# A nanobody against a Bacillales protein acetyllysine N-acetyltransferase

A histidine, able both to form hydrogen bonds and to pack against aromatic rings, sat on a helix in the site studied here. It belonged to a protein acetyllysine N-acetyltransferase from Bacillales, and the binder facing it was a nanobody (VHH) of 118 residues.

Target sequence: MAIERLREWLLSSNNTVILTGAGMSTESGVPDFRSASGWWKQMDPRTVATTEALTDHYSLFHEFYKTRIENLEKVAPHEGHHILADWERRGLVSLIATQNVDGFHQLAGSQSVEELHGSIRSIRCHRCQQAAVMASFLNKASCAHCGGKLRPNVVLFGESLPQASWHRSMAAIKTAELVLVIGTSLEVYPVNQLPMMTTGKTVYINMDISQQTTPFDLTVRGKIKEVLQKLQI

Starting nanobody: QVQLVESGGGLVQPGGSLRLSCAASGFTFSDAYMNWYRQVPGQGLEWVTSINSRGNTYYADSVKGRFTVSRDNPKSTVSLQMNSLKPEDTGVYYCMAVDLSIGFVRHWGQGTQVTVSS

Co-folded model of the target and the binder:
Amino acid sequence: MAIERLREWLLSSNNTVILTGAGMSTESGVPDFRSASGWWKQMDPRTVATTEALTDHYSLFHEFYKTRIENLEKVAPHEGHHILADWERRGLVSLIATQNVDGFHQLAGSQSVEELHGSIRSIRCHRCQQAAVMASFLNKASCAHCGGKLRPNVVLFGESLPQASWHRSMAAIKTAELVLVIGTSLEVYPVNQLPMMTTGKTVYINMDISQQTTPFDLTVRGKIKEVLQKLQI
Amino acid sequence: QVQLVESGGGLVQPGGSLRLSCAASGFTFSDAYMNWYRQVPGQGLEWVTSINSRGNTYYADSVKGRFTVSRDNPKSTVSLQMNSLKPEDTGVYYCMAVDLSIGFVRHWGQGTQVTVSS
Repeated sequence: MAIERLREWLLSSNNTVILTGAGMSTESGVPDFRSASGWWKQMDPRTVATTEALTDHYSLFHEFYKTRIENLEKVAPHEGHHILADWERRGLVSLIATQNVDGFHQLAGSQSVEELHGSIRSIRCHRCQQAAVMASFLNKASCAHCGGKLRPNVVLFGESLPQASWHRSMAAIKTAELVLVIGTSLEVYPVNQLPMMTTGKTVYINMDISQQTTPFDLTVRGKIKEVLQKLQI
Repeated sequence: QVQLVESGGGLVQPGGSLRLSCAASGFTFSDAYMNWYRQVPGQGLEWVTSINSRGNTYYADSVKGRFTVSRDNPKSTVSLQMNSLKPEDTGVYYCMAVDLSIGFVRHWGQGTQVTVSS
């Protein structure tokens, strides 16, 4: 069975890298903003999470991110996040690369985490790039240094990925014996190219596998928390 | 120096109750995300419960309805009330803190033994 084969591969691998996306956190109550079920105020969040919205429609941009930040305080990592952290402590996982900005892998105790799209939990000025405190962003304050607009350290559409995190993730995947891709549709360039860079085995774990065209060595359909619990490692 | 000290473990019969405590020092406890884990011999750590800095609580499915986590920020303590204990709850219970103020700095306690046996 797929679960038994995945268990065998995970236990026999000397170098496993995990890539996670929004589906990893939906069971914690974090909406998947890349799907219609995650639309905010009946708008596609991909039009608000942009450099254009920041510069031209700041009140809308600010309200969107303020709402996301406040809602994150009401939810927490689920058992699946803690399972992945435990695998890392036991030497079964070398790195988690994540599209998620919620910090849930780290809250669950994972130490080797690359945030490919940045973090919603920290703030900077868009103009001068200096760090700012969360309270200043939430209150819609201007940058204390230059008067510019404050923003979360997330990667917006129109921006480059964090280069160090990208390169470390790419290097780790290229040498991995096993790559688990969990809870992502793989629709966002360039992160969607990472699984194809390994010469190792690839596994796709997602609630919906019907539209995935990337050839994986193994696919597992199911709720992420349940699949991870069934591995019993 | 940072220190987490668990207490309140012991031997209890099935159906009984225990209250664990974790006393913290050396960091800003009121900003910390607090967790309880447990370990049975030969197994990995099992997450049991968390409580965030605002007092919101989260539980593993296996303990929902039986366990209650709470925190007392003035005393820098987190507590775990364990009711309707089962033999499966036997293990070493660890307190873990994540300090969010300067990243995800993690601190672990030394653990306290809970044994549920007739």

All structures and binding outcomes here were computed, and none was measured. Numbering is sequential along each chain and follows no antibody scheme.

At the start, the nanobody's framework residues Tyr37 and Trp47 met that histidine, His82. Its CDR2 loop lay along target Glu73 to Ala76, while CDR3 covered the region around target Leu107. Each candidate was compared with the baseline, the best design up to that point.

## 1. Tyr33Arg

Tyr33, in the binder's CDR1, rested against target Leu107. With arginine there, the candidate was predicted to bind far worse and was dropped. No reliable pose emerged, but a flexible, charged side chain was probably a poor substitute for a ring beside leucine.

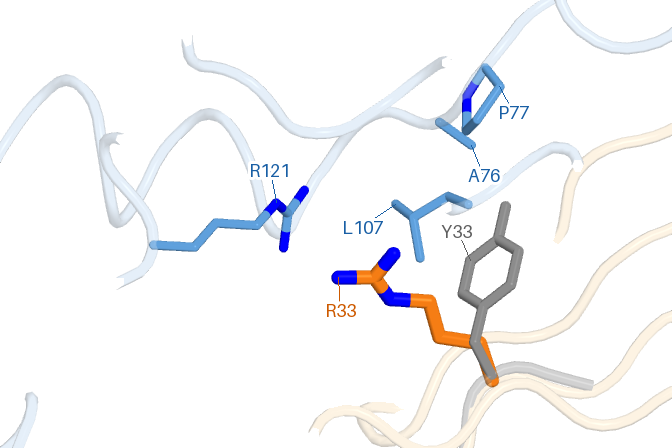
Tyr33Arg is overlaid on the baseline pose, with the old side chain gray, the new one orange, and target Ala76, Pro77, Leu107 and Arg121 blue. In every panel, a dashed line is a polar contact in that particular model; the discussion ignores those that don't recur across predictions.

## 2. Asn35Glu and Asn52Ser

Asn35 in CDR1 only grazed target His82, while Asn52 in CDR2 hydrogen-bonded to the backbone of target Glu73. Predicted affinity increased greatly with the two swaps, and this candidate became the baseline.

Glu35 formed a hydrogen bond to His82, whereas Ser52 merely brushed target Glu73 to Val75. Elsewhere, CDR3 gained contacts with target Gly103 and Leu107, and the framework lost contacts with target Asp86, Arg89 and Ala108. Pairing a carboxylate with histidine may have helped, but neither swap was tested alone.

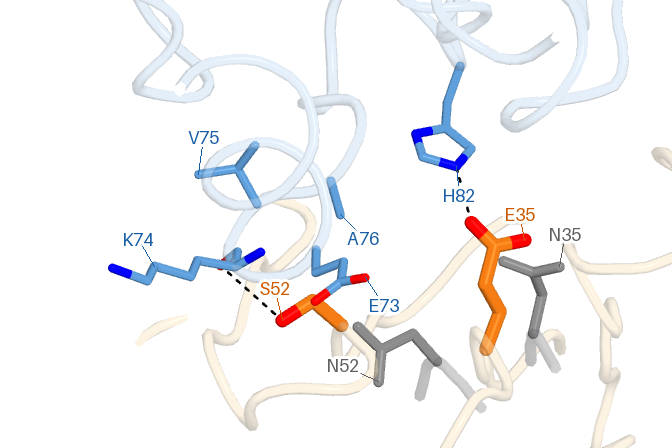
Asn35Glu and Asn52Ser appear with target Glu73 to Ala76 and His82.

## 3. Asn56Asp and Arg106Lys

Binder Asn56 lay against target Lys74 and hydrogen-bonded to its backbone. Arg106, in CDR3, bonded to the backbone of target Leu107 and touched Gly109. Although both swaps were conservative, the candidate ranked far lower and was set aside.

It had no dependable pose. Aspartate cannot donate a hydrogen bond as asparagine does, which may have mattered, but its effect could not be separated from that of the lysine.

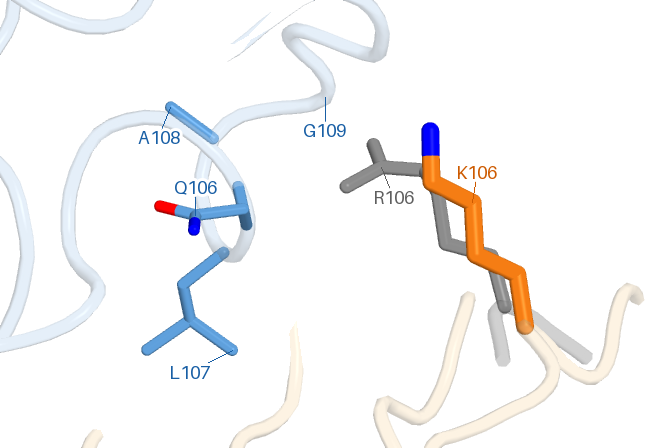
Arg106Lys is superimposed on the baseline pose beside target Gln106 to Gly109.

## 4. Tyr33Asp, Tyr58Gly and Arg106Lys

In the baseline, binder Tyr33 covered target Ala76, Pro77 and Leu107. Tyr58 in CDR2 lay on target Val75 and Ala76 and hydrogen-bonded to the backbones of Ser28 and Ala76, while binder Arg106 held the Leu107 backbone.

Together the swaps were expected to hurt severely, and the baseline stood. The nanobody could not be placed with confidence, plausibly because losing two rings removed much of its nonpolar contact surface.

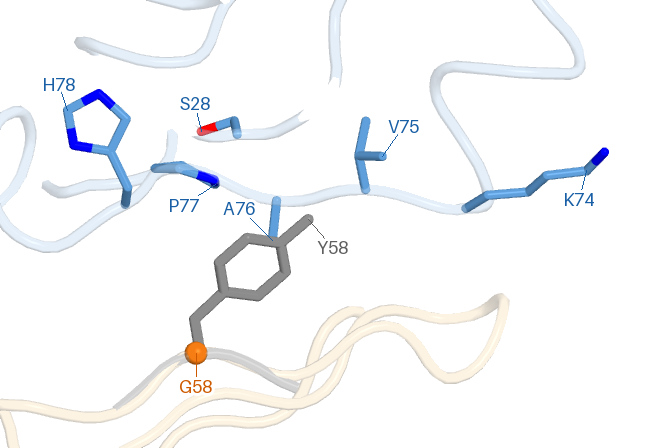
Tyr58Gly is laid onto the baseline pose near target Ser28 and Lys74 to His78.

## 5. Ser52Asp and Arg106Phe

Binder Ser52 skimmed target Glu73 to Val75, and binder Arg106 met target Leu107 and Gly109. The candidate carrying aspartate and phenylalanine was far inferior by the score and was discarded. With no trustworthy pose, the cause remained open: the aspartate may have repelled Glu73, or the rigid ring may have fitted poorly near Gly109.

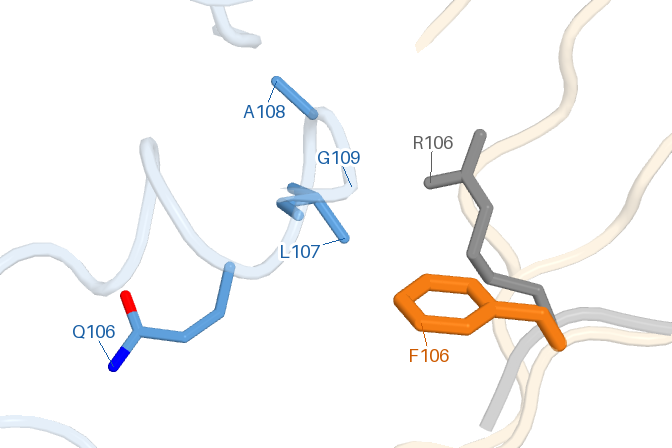
Arg106Phe is overlaid on the baseline pose with target Gln106 to Gly109.

## 6. Arg54Phe, Tyr58Phe and Leu100Phe

Arg54 in CDR2 formed a salt bridge with target Glu73 and touched Lys74. Binder Tyr58 bonded to the target backbone at Ser28 and Ala76, and Leu100 in CDR3 nestled against target Leu107 and Arg121. With phenylalanine at all three positions, predicted affinity decreased sharply, so the baseline was kept.

Phe54 still touched Glu73, Phe58 lay on Val75 and Ala76 without hydrogen bonds, and Phe100 retained Leu107 but lost Arg121. Binder Tyr33 also slipped off Ala76. This candidate alone could not show which change was costly.

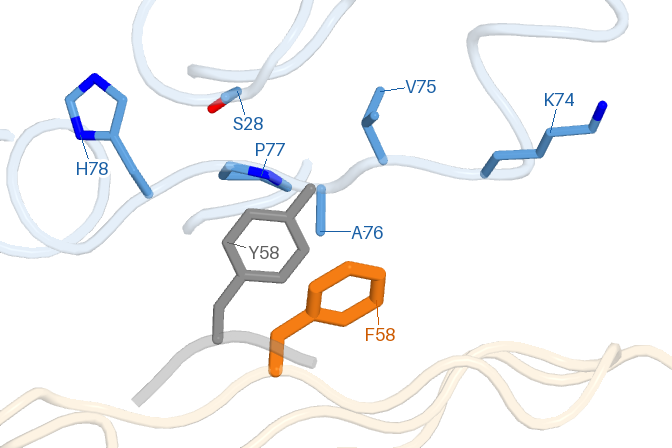
Tyr58Phe is shown with target Ser28 and Lys74 to His78.

## 7. Arg54Pro

Proline replaced the binder arginine that paired with target Glu73 and leaned on Lys74. Predicted affinity was essentially unchanged, and the swap was not adopted. Pro54 made only glancing contact with Glu73, suggesting that the salt bridge had contributed little, as is common for ion pairs exposed to water.

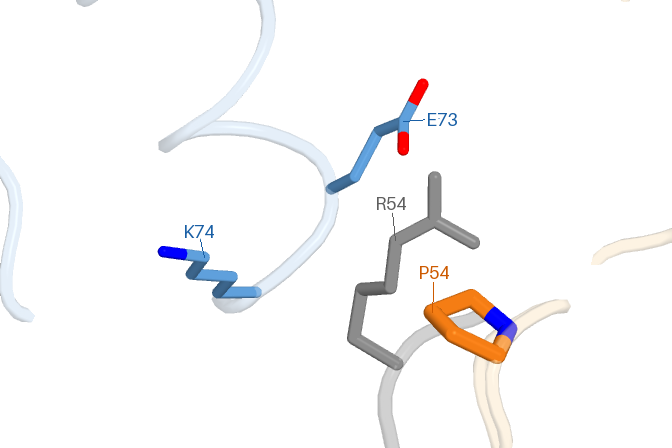
Arg54Pro appears beside target Glu73 and Lys74.

## 8. Phe104Asp and Arg106Gly

Phe104 in CDR3 sat among target Gly103, Gln106, Leu107 and Arg121, while binder Arg106 bonded to the Leu107 backbone. Swapping both gave a candidate predicted to bind far worse, and it went no further.

No convincing pose was found. A carboxylate probably suited the surface around Leu107 much less than a ring did, and glycine may also have loosened the loop.

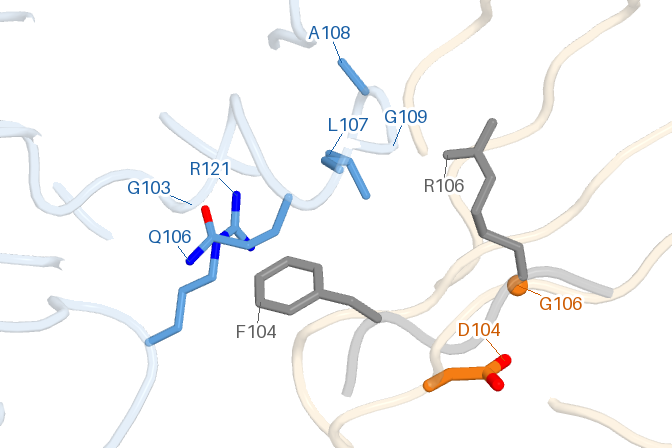
Phe104Asp and Arg106Gly are superimposed on the baseline pose with target Gly103, Gln106 to Gly109 and Arg121.

## 9. Glu35Arg and Ser52Asn

Binder Glu35 hydrogen-bonded to target His82, and binder Ser52 lightly touched target Glu73 to Val75. Reversing the first residue's charge and restoring asparagine at the second made the candidate rank far lower, leaving the baseline in place.

The pose was uncertain. Because the starting design had accommodated Asn52, the likelier cause was the long, positive arginine crowding the space near His82.

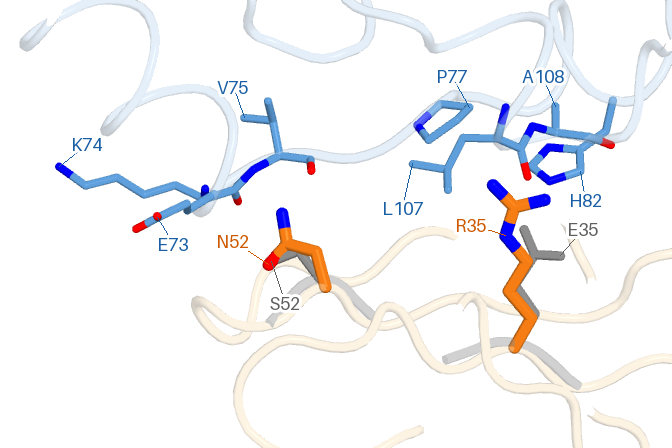
Glu35Arg and Ser52Asn are laid onto the baseline pose near target Glu73 to Val75, His82 and Leu107.

## 10. Ser50Glu, Ser52Pro and Leu100Tyr

The two CDR2 serines made only faint contacts, Ser50 with target His82 and Ser52 with target Glu73 to Val75. Binder Leu100 rested on target Leu107 and Arg121. This combination was expected to hurt greatly and was not kept.

No reliable contacts could be read from it. Glutamate may have been too bulky or proline may have strained CDR2, and the tyrosine could also have contributed.

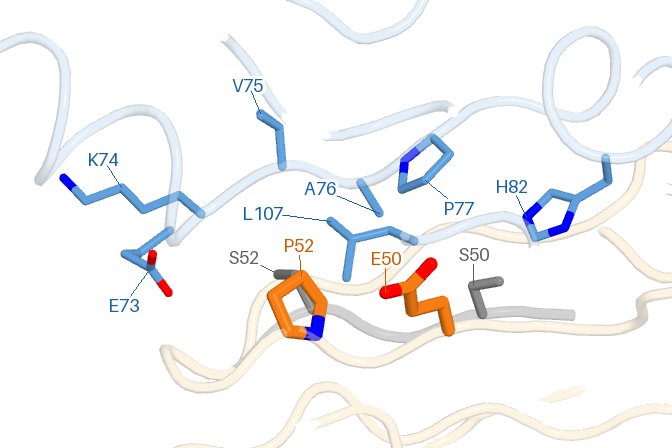
Ser50Glu and Ser52Pro are shown with target Glu73 to Pro77, His82 and Leu107.

## 11. Leu100Tyr

Here tyrosine alone replaced the CDR3 leucine that touched target Leu107 and Arg121. Predicted affinity decreased, and leucine stayed. Tyr100 reached the same partners, so the contacts did not explain the loss; a compact aliphatic side chain may simply have fitted better than a ring.

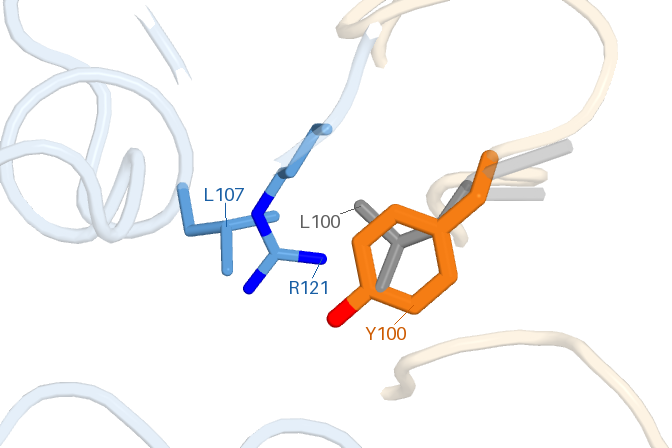
Leu100Tyr appears with target Leu107 and Arg121.

## 12. Tyr58Phe

This swap removed only the hydroxyl of binder Tyr58, which lay on target Val75 and Ala76 and bonded to the Ser28 and Ala76 backbones. The candidate was predicted to bind better and became the baseline, retaining Glu35 and Ser52.

Phe58 lost those bonds but extended its packing to target Lys74. Binder Leu45 and Asn56 gained hydrogen bonds to target Asp86 and Glu73, respectively, and binder Ala60 met target Glu79. Binder Tyr33 lost its packing against Ala76, as did binder Val98 against Leu107.

The ring apparently mattered more than the hydroxyl, whose bonds may not have repaid the cost of shedding water. By inference, the loss in candidate 6 arose from its other swaps or their combination.

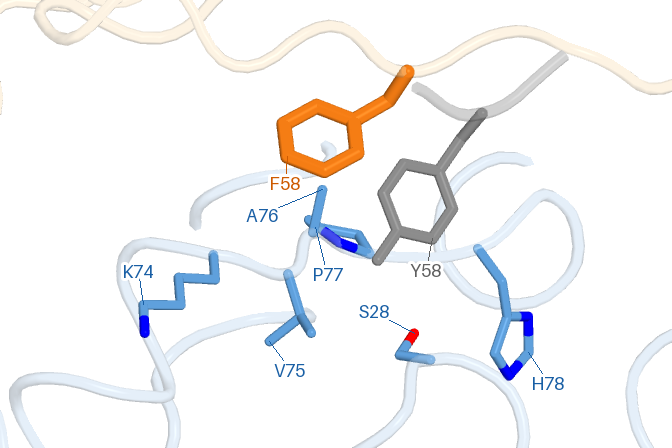
Tyr58Phe is drawn beside target Ser28 and Lys74 to His78.

## 13. Arg54Leu

In the new baseline, binder Arg54 hardly reached target Glu73. A leucine there ranked about level, so arginine was retained. Leu54 settled against Glu73, while binder Val98 regained target Leu107. At target Glu79, binder Ala60 lost contact and the like-charged binder Glu46 drew close. As with proline, position 54 seemed tolerant of losing its charge.

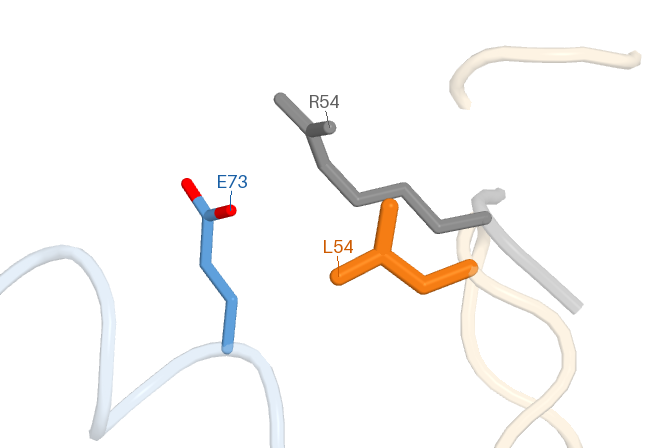
Arg54Leu is shown next to target Glu73.

## 14. Glu35Asn, Ser52Asn and Arg106Thr

By now binder Glu35 only brushed target His82 and Leu107, and binder Ser52 had no consistent partner. Binder Arg106 still bonded to the Leu107 backbone and touched target Gly109. With both original asparagines restored and threonine at 106, the candidate ranked higher and became the baseline.

Asn35 remained peripheral, Asn52 recovered its bond to the backbone of target Glu73, and Thr106 just grazed target Gly109 and Gln111. In the framework, Tyr37 gained packing against His82 and a bond to the backbone of target Ala108, while Trp47 gained a hydrogen bond to His82. Shorter side chains may have let the framework seat more closely, but no single swap could be credited.

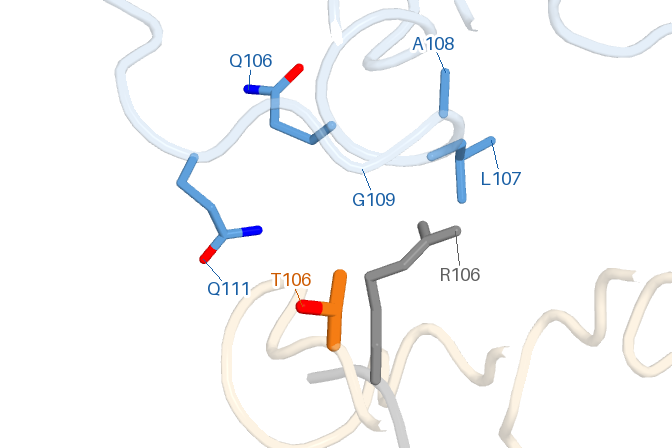
Arg106Thr appears with target Gln106 to Gly109 and Gln111.

## What the predictions favored

Candidate 14 was the best overall and was predicted to bind far better than the start, with a confidently modelled interface. Its only net changes were Tyr58Phe and Arg106Thr.

Final nanobody: QVQLVESGGGLVQPGGSLRLSCAASGFTFSDAYMNWYRQVPGQGLEWVTSINSRGNTFYADSVKGRFTVSRDNPKSTVSLQMNSLKPEDTGVYYCMAVDLSIGFVTHWGQGTQVTVSS

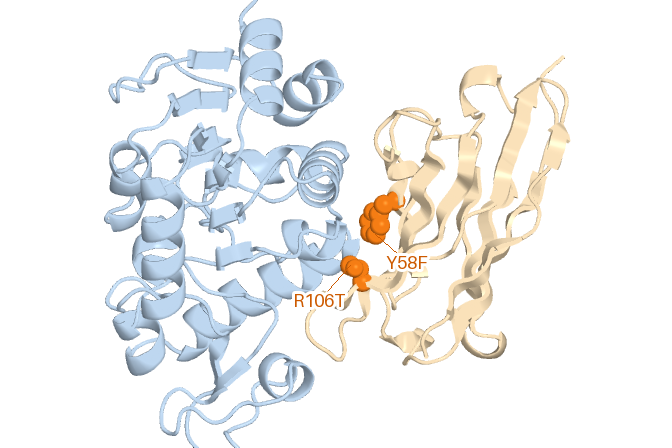
The whole final complex shows the target in pale blue and the binder in pale orange, with the side chains changed by Tyr58Phe and Arg106Thr as orange spheres.

The predictions favored aromatic side chains across the site. Binder Phe58 covered target Lys74 to Ala76, where phenylalanine was preferred to tyrosine, and binder Asn52 bonded to the neighboring backbone. Binder Tyr33, Val98 and Phe104 gave target Leu107 nonpolar partners. Framework Tyr37 and Trp47 offered target His82 both rings and hydrogen bonds, supported by the binder's Leu45 backbone at target Asp86 and its Asp61 salt bridge to target Lys225, although these framework positions were never varied.

The predictions disfavored arginine at binder position 33 and tyrosine in place of Leu100. Less certainly, because the swaps came in groups, they argued against removing the rings at 58 and 104, placing arginine at 35, or adding acidic residues to CDR2. Neither position 54 nor 106 required arginine, and the modelled interface appeared to depend more on well-seated rings than on those long, charged side chains.